Designing a nanobody against a DUF6894 domain-containing protein

The target was a DUF6894 domain-containing protein, with this sequence: MPRFFFSIVSGQHILDDDEGSDLASLDQAIEEARKDARELMSEAILQGHDISEGCVVIRDSARELLKVVPFADALDRKP

The starting nanobody, numbered sequentially along its chain, was this: DVQLQASGGGSVQAGGSLRLSCVASQNIFLFLRIGWYRQVPGSQRERVALIRISHIYYAGSVEGRFTISRDNAKNSIYLQMNNLKPEDSAVYYCRASGSGVYWGQGTQVTVSS

Structure prediction before any mutation:
């Protein structure tokens, strides 16, 4: 199983991932990052904060960038 | 600067249950990963269960028997360990990471046949 590393960048905070997660594909990693983004935004809203400018950064075992998932992109678009 | 305090270890017979607790000195929502590791003397610490934001992961050897949970209001995580086996005997540590890596003191779990 490939290993993916999920770092969080939100305002002045950077949370680094030193362990990673074993997932079947990059597509699965992107979907997990989208759920993480929604969870973080939900908790922030309850505390009166807007963190929609943040993102999840997905890297491989070599620490090479695979995808940047903006928090705002985790929300469905409205017609 | 983050302090983690683990508790709830003890001795039980095989098939028994224990619940471990870990209390953090800061809001646990601020960590990327928080969870439980265990170590048998002479071996490396192994990942048992952890929470990464919205996702929960278990080691294959404990899946279905152990449940990790968190209570953000109490800055705590828990490990409910059911159907314990002698091979689960170890020192259990809680760990938090994100802006740094922090370990709690271990709590001994001993499972007898």
């Amino acid at each position: 199983m490939p290993r993916f590393f999920f770092s969080i960048v939100s305002g002045q905070h950077i949370l680094d991932d030193d362990e990673g997660s074993d997932l079947a594909s990059l597509d699965q990693a992107i979907e997990e990052a989208r759920k993480d983004a929604r969870e973080l935004m939900s908790e922030a809203i309850l505390q009166g904060h807007d963190i929609s400018e943040g993102c999840v950064v997905i890297r491989d075992s070599a620490r090479e960038l695979l995808k940047v998932v903006p928090f705002a992109d985790a929300l469905d678009r409205k017609p | 600067d983050v302090q983690l305090q683990a508790s709830g270890g003890g001795s039980v017979q095989a098939g028994g249950s224990l619940r471990l607790s870990c209390v953090a000195s800061q809001n646990i929502f601020l960590f990327l990963r928080i969870g439980w590791y265990r170590q048998v003397p002479g071996s490396q610490r192994e990942r048992v269960a952890l929470i990464r934001i919205s996702h929960i992961y278990y080691a294959g050897s404990v899946e279905g028997r152990f449940t990790i949970s968190r209570d953000n209001a109490k800055n705590s995580i828990y490990l409910q360990m059911n159907n314990l086996k002698p091979e689960d005997s170890a020192v259990y540590y809680c760990r938090a990471s994100g802006s740094g890596v922090y370990w709690g003191q271990g709590t001994q779990v001993t499972v007898s046949s």

All the structures and binding effects described here were computed, and none was measured.

In the first round, changing the binder's isoleucine 53 to leucine, in CDR2, lowered predicted affinity. Ile53 had rested against Asp36, Glu39 and Leu40 on a target helix. Leucine lost Glu39, and neighboring hydrogen bonds rearranged, with the binder's Ser54 giving up one to Asp36. Since the two side chains are the same size, their branching probably mattered. The starting design remained the template, the best design so far and the basis for the next substitution.

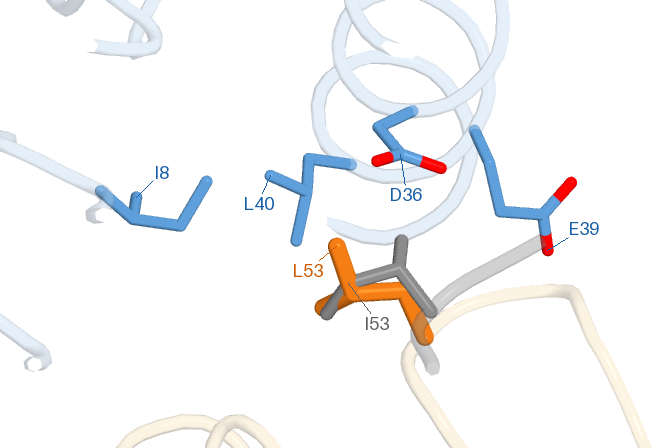
Isoleucine 53 to leucine, with the old side chain in gray, the new one in orange, and target residues Ile8, Asp36, Glu39 and Leu40 in blue. Dashes in these pictures mark polar contacts in a single prediction; the description keeps to bonds found in a majority of the models.

Next came serine 97 to threonine, in CDR3, and the predicted effect was negative. Serine had only grazed the target's Asp18 and Glu19, and threonine grazed Asp18 alone. Next door, the binder's Gly98 lost its backbone-to-backbone hydrogen bond with target Asp16, suggesting that the extra methyl group disturbed the loop.

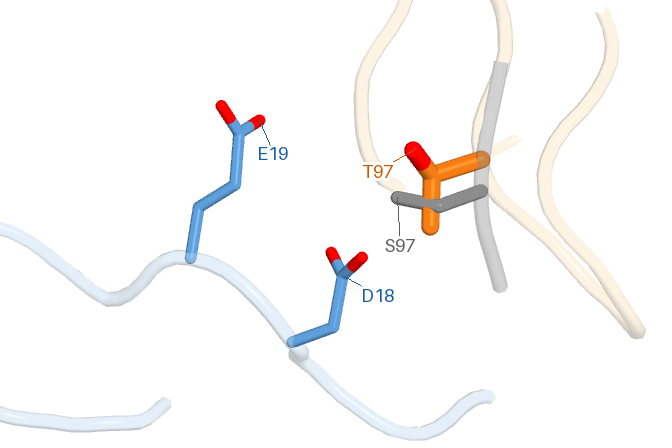
Serine 97 to threonine, beside target Asp18 and Glu19.

Round three paired serine 54 to arginine with glycine 98 to asparagine, giving a far poorer predicted binder. Ser54 had hydrogen-bonded to the target's Asp36 and touched Glu39, while Gly98 had held the backbone of target Asp16. The variant could not be placed reliably on the target. Either larger side chain might have crowded a close approach.

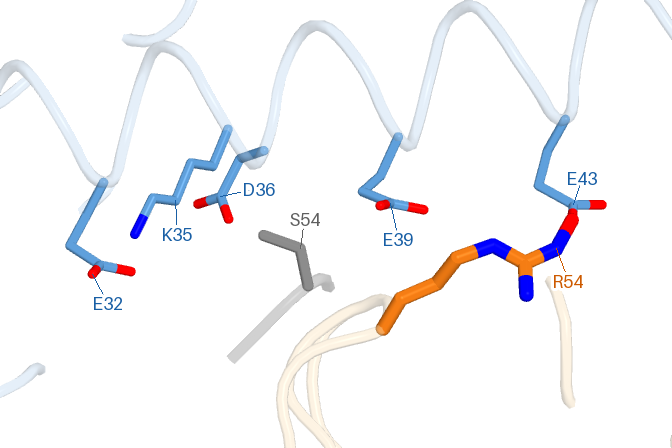
Serine 54 to arginine, with target Glu32, Lys35, Asp36, Glu39 and Glu43.

Changing arginine 95 to methionine, in CDR3, lowered predicted affinity. Arg95 had formed salt bridges with Asp18 and Glu19 in an acidic target loop. Methionine, long but uncharged, found no stable partner, and the binder's Gly98 and Tyr57 also lost hydrogen bonds. The loop appeared to need a positive charge opposite it.

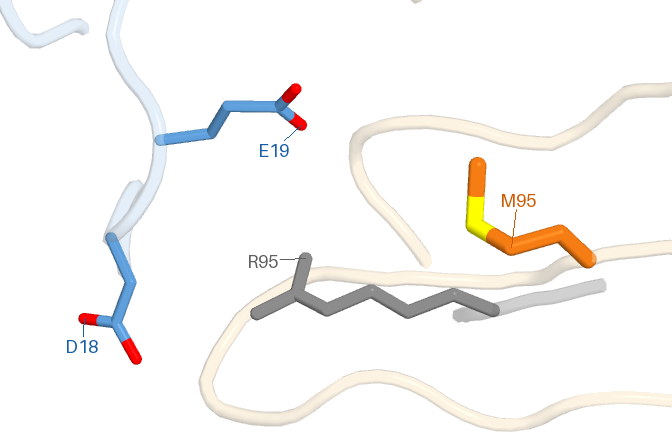
Arginine 95 to methionine, near target Asp18 and Glu19.

Round five combined isoleucine 53 to tryptophan with valine 101 to tyrosine, and predicted affinity was about the same. Trp53 kept the helix contacts and also reached the target's Leu15. In CDR3, where valine had scarcely met target Asp18, Tyr101 lay against it and hydrogen-bonded to Asp16. The binder's Ser54 and Tyr57 lost hydrogen bonds to the helix, however, perhaps canceling those gains. Neither substitution was kept.

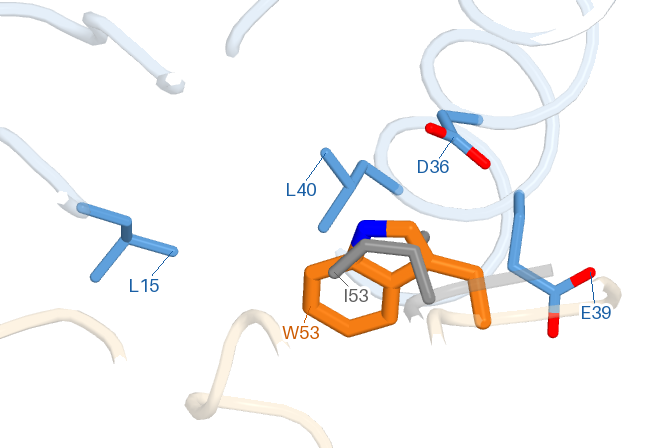
Isoleucine 53 to tryptophan, among target Leu15, Asp36, Glu39 and Leu40.

Leucine 32 to methionine, in CDR1, came together with arginine 52 to leucine, in CDR2, and the predicted effect was strongly negative. Leu32 had leaned on the target's Leu15 and Asp17. Arg52 had lain against target Phe6 while forming salt bridges with Glu32 and Asp36. No dependable arrangement of the complex emerged. Losing the charge was a plausible cause, though the substitutions could not be separated.

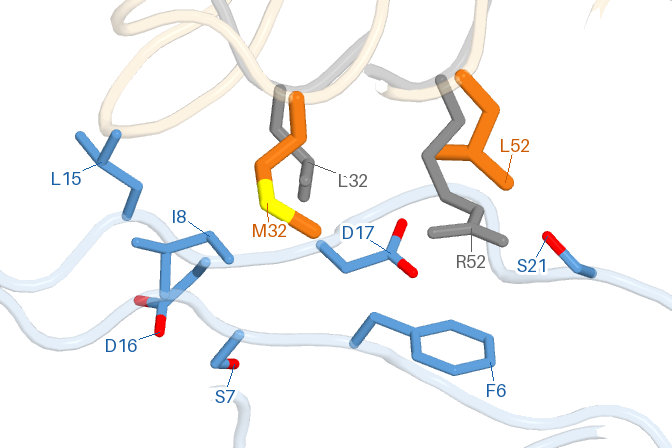
Leucine 32 to methionine and arginine 52 to leucine, with target residues including Phe6, Leu15 and Asp17.

In round seven, leucine 30 to asparagine, in CDR1, gave a far better predicted binder. Both side chains merely brushed the target's Leu15. Elsewhere, the binder's Phe29 gained contact with target Glu39 and its Arg52 gained a hydrogen bond to target Ser21, while its His55 lost one to the helix backbone. Asparagine may have favored a useful loop shape, but its own contacts did not explain so large a gain. This design became the template.

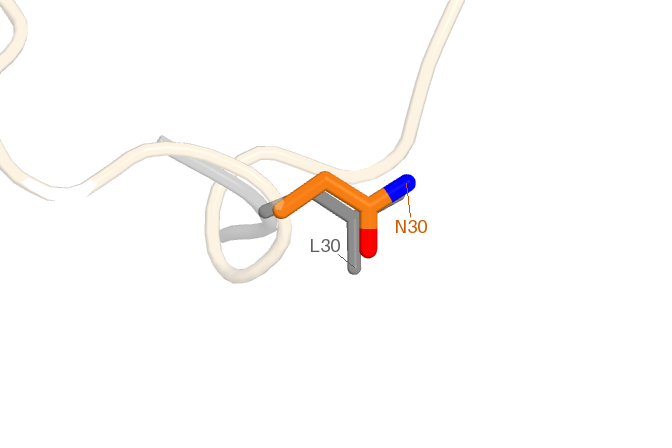
Leucine 30 to asparagine, with no target residue near enough to be drawn.

Serine 54 to alanine was then paired with serine 99 to lysine, and the predicted effect was positive. Ala54 gave up the hydroxyl's hydrogen bonds but kept its backbone bond to target Asp36, nestling against Lys35, Asp36 and Glu39. In CDR3, Lys99 settled against target Leu15, which serine had hardly reached. A snug methyl group, added positive charge near an acidic target, or both could have helped. Both substitutions entered the template.

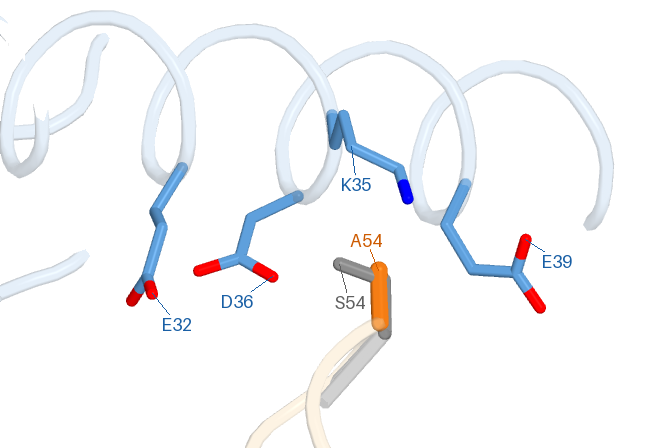
Serine 54 to alanine, beside target Glu32, Lys35, Asp36 and Glu39.

With arginine 95 to glutamate, in round nine, predicted affinity was lower. The salt bridges to target Asp18 and Glu19 disappeared, and glutamate made no lasting contact in their place. The binder's Tyr37 and Gly98 also lost hydrogen bonds to that loop. As with methionine, the missing positive charge was the likely explanation.

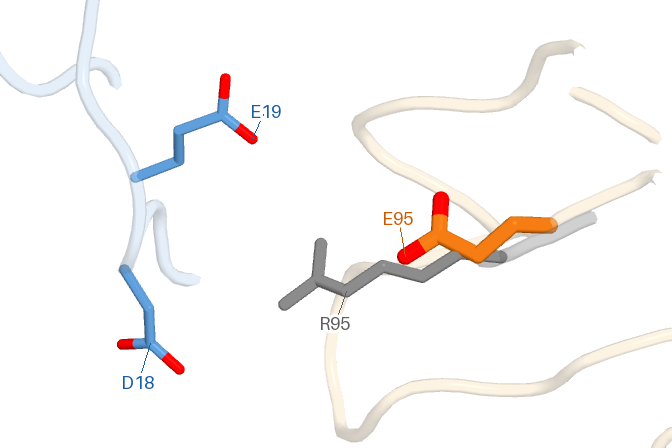
Arginine 95 to glutamate, with target Asp18 and Glu19.

Changing histidine 55 to asparagine, in CDR2, left predicted affinity essentially unchanged. His55 had rested on the target's Glu32 and Lys35. Asparagine stayed against Glu32 and hydrogen-bonded to its backbone and to Asp36, but it left Lys35, and the binder's Ala54 no longer packed against Asp36. The exchange seemed an even one, and the template kept histidine.

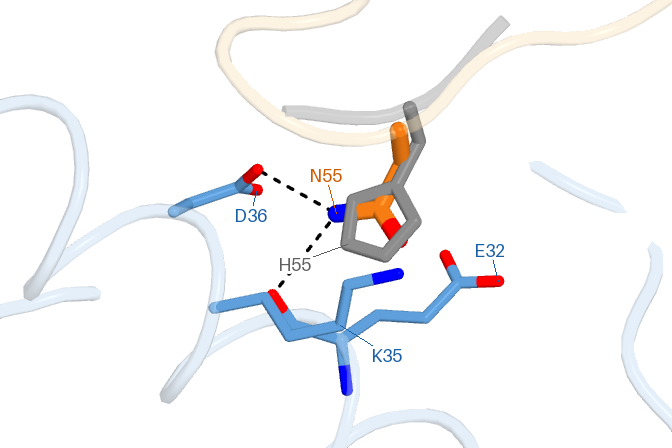
Histidine 55 to asparagine, next to target Glu32, Lys35 and Asp36.

Round eleven, arginine 95 to glycine, produced a poorer predicted binder. Removing the side chain removed the salt bridges to target Asp18 and Glu19, and contacts elsewhere held. This was the cleanest sign that those bridges were valuable in themselves.

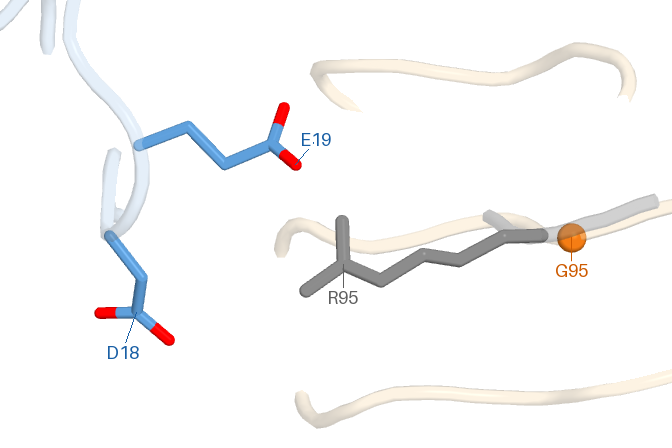
Arginine 95 to glycine, shown with target Asp18 and Glu19.

Leucine 32 to phenylalanine, together with arginine 52 to methionine, made predicted affinity much lower. Phe32 spread across the target's Phe6, Ile8, Leu15 and Asp17, where this template's leucine had contacted Asp17. Met52, however, lost arginine's salt bridges to target Glu32 and Asp36, its hydrogen bond to Ser21 and its contact with Phe6. The binder's Arg47 and Arg95 lost salt bridges too. Wider hydrophobic contact apparently could not offset the lost charge pairing, though either substitution might have done harm.

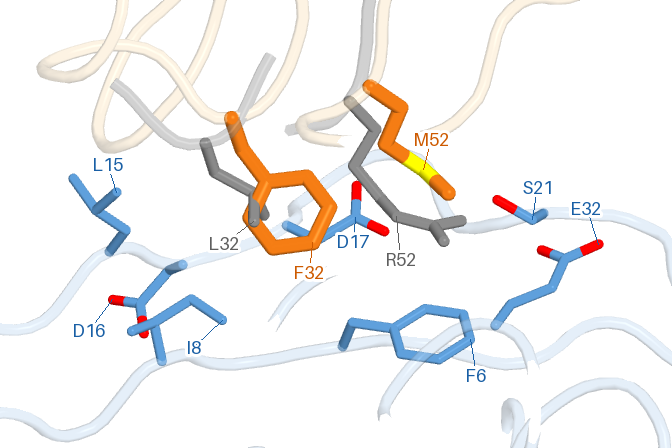
Leucine 32 to phenylalanine and arginine 52 to methionine, with target residues including Phe6, Ile8, Leu15 and Glu32.

For isoleucine 53 to threonine with histidine 55 to asparagine, the predicted effect was negative. Thr53 touched the same target residues as isoleucine, Asp36, Glu39 and Leu40, and Asn55 behaved as before. Because Asn55 alone had been neutral on this template, the loss pointed to threonine. A smaller, more polar side chain probably covered Leu40 less well.

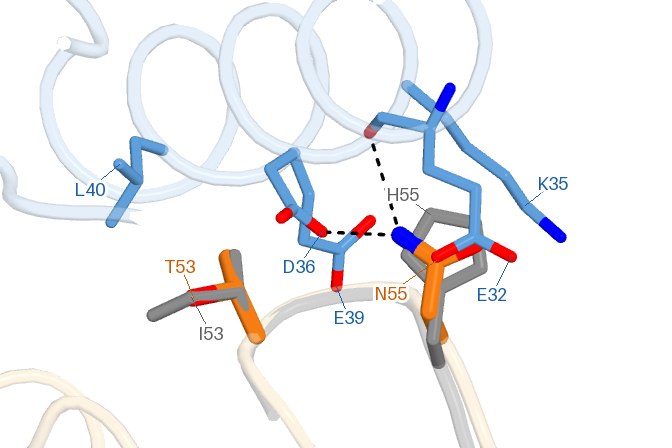
Isoleucine 53 to threonine and histidine 55 to asparagine, along target Glu32, Lys35, Asp36, Glu39 and Leu40.

In round fourteen, leucine 32 to proline gave a much poorer predicted binder. The residue's contact shifted from target Asp17 to Leu15. Elsewhere the binder gained a salt bridge from Arg33 to target Glu19 and a contact from Ile53 to target Ile8, so the contacts hardly explained the drop. Proline restricts the backbone and may have strained CDR1, besides removing leucine's bulk.

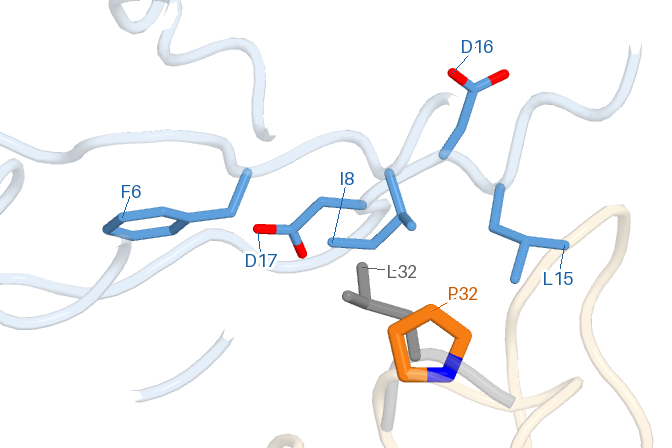
Leucine 32 to proline, near target Phe6, Ile8, Leu15, Asp16 and Asp17.

The predicted effect of leucine 32 to lysine was strongly negative. Lysine also traded target Asp17 for Leu15, and formed no salt bridge despite the nearby acids. The binder's Phe29 came away from target Glu39 and Leu40, and its Arg33 from target Gly20. Taken with proline, this suggested that leucine's hydrophobic shape helped seat CDR1, and that an acidic target need not welcome positive charge everywhere.

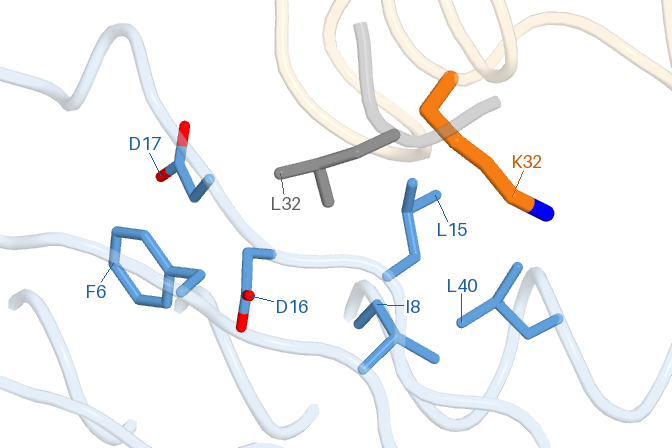
Leucine 32 to lysine, with target residues including Phe6, Ile8, Leu15, Asp17 and Leu40.

Round sixteen changed asparagine 30 to leucine, the starting residue, and predicted affinity was lower. Again both side chains only skimmed target Leu15, and the binder's Ile53 gained contact with target Ile8. The contacts offered no explanation, but the preference for asparagine had now held in both directions, and the template kept it.

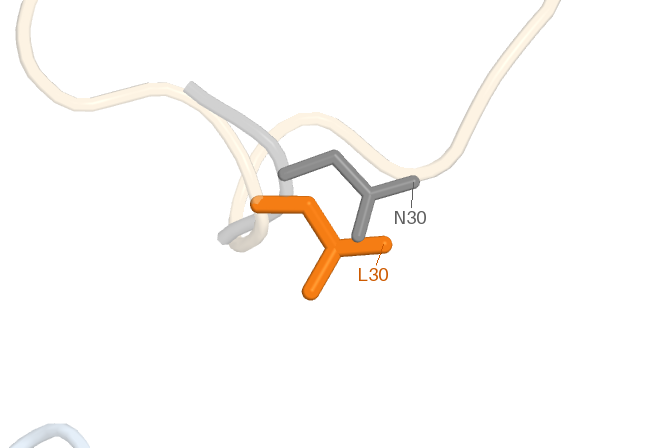
Asparagine 30 to leucine, with no target residue close enough to appear.

Arginine 52 to lysine, combined with histidine 55 to asparagine, gave higher predicted affinity. Lys52 kept the contact with target Phe6 and the salt bridges to Glu32 and Asp36. It released target Ser21, which the binder's Tyr57 now touched and hydrogen-bonded. Asn55 made its familiar bonds to the helix, and the binder's Leu32 reached target Ile8. Since Asn55 alone had been neutral, lysine probably made the difference, at least in its company, perhaps by delivering the same charge in less space. Both substitutions joined the template.

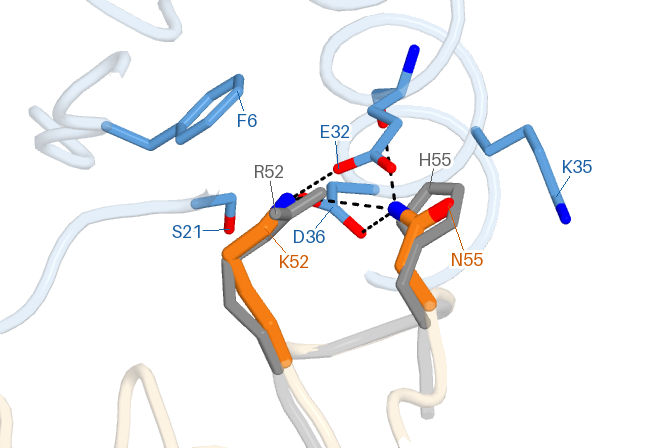
Arginine 52 to lysine and histidine 55 to asparagine, among target Phe6, Ser21, Glu32, Lys35 and Asp36.

Leucine 32 to asparagine then yielded a poorer predicted binder. Leu32 had been touching the target's Ile8, Leu15 and Asp17. Of these, asparagine kept only Leu15, while adding hydrogen bonds to the backbone of target Phe6 and Asp16. Those bonds apparently did not repay the lost hydrophobic packing, and leucine stayed.

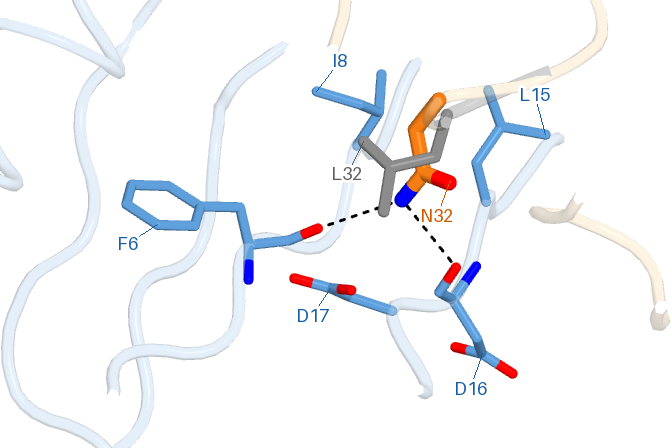
Leucine 32 to asparagine, beside target Phe6, Ile8, Leu15, Asp16 and Asp17.

Round nineteen paired lysine 52 to tyrosine with tyrosine 57 to serine, and predicted affinity was far lower. Lys52 had supplied salt bridges to target Glu32 and Asp36, and Tyr57 had touched and hydrogen-bonded to target Ser21 and Glu32. The variant had no trustworthy placement from which to read contacts. Removing both the charge and its aromatic neighbor presumably undid CDR2's hold, in unknown shares.

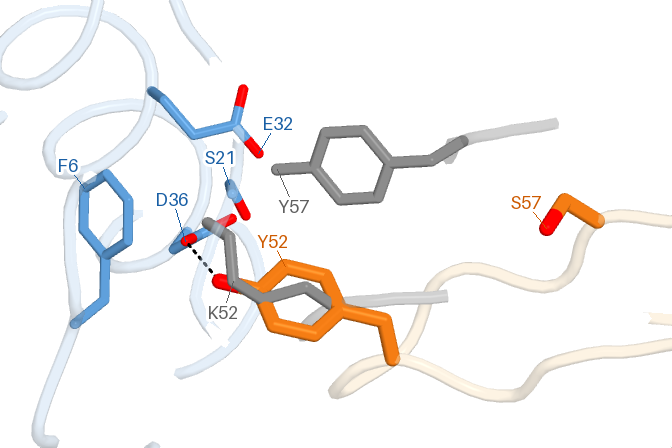
Lysine 52 to tyrosine and tyrosine 57 to serine, with target Phe6, Ser21, Glu32 and Asp36.

The best design overall was the template from round seventeen, a far better predicted binder than the start, with a confidently modeled interface. It carried Asn30, Lys52, Ala54, Asn55 and Lys99, in this sequence: DVQLQASGGGSVQAGGSLRLSCVASQNIFNFLRIGWYRQVPGSQRERVALIKIANIYYAGSVEGRFTISRDNAKNSIYLQMNNLKPEDSAVYYCRASGKGVYWGQGTQVTVSS

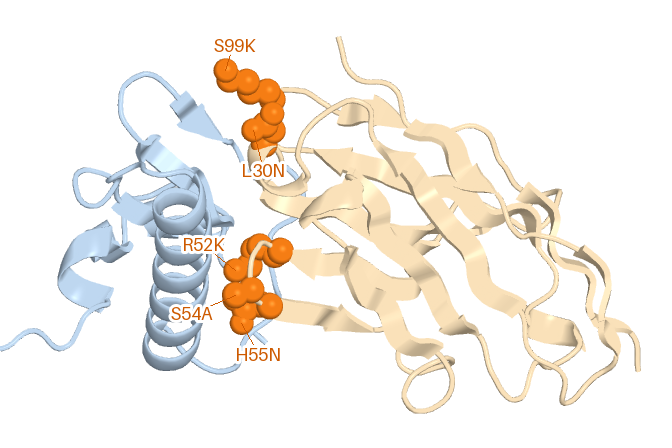
The whole final complex, with the target in pale blue, the binder in pale orange, and side chains that differ from the start as orange spheres.

Taken together, the predictions favored a binder that met the target's acids with well-placed positive charges. On the helix side, that meant a basic residue at position 52 facing target Glu32 and Asp36, best as lysine alongside Asn55. On the loop side, it meant Arg95 facing target Asp18 and Glu19. The binder's Arg33, Arg47 and Arg70 also formed salt bridges, and its Phe29, Tyr37, Tyr57 and Gly98 added packing or hydrogen bonds, though none of these was tested alone.

Around those charges, the predictions favored leucine at binder position 32 against target Ile8 and Leu15, isoleucine at 53 against target Leu40, and asparagine at 30, at the edge of the interface. A small alanine at 54 and lysine at 99 were favored as a pair. The predictions argued against neutral or acidic residues at 95, against proline, lysine or asparagine at 32, and against leucine or threonine at 53. They also strongly disfavored enlarging 54 and 98 together, and every combination that took the positive charge away from 52.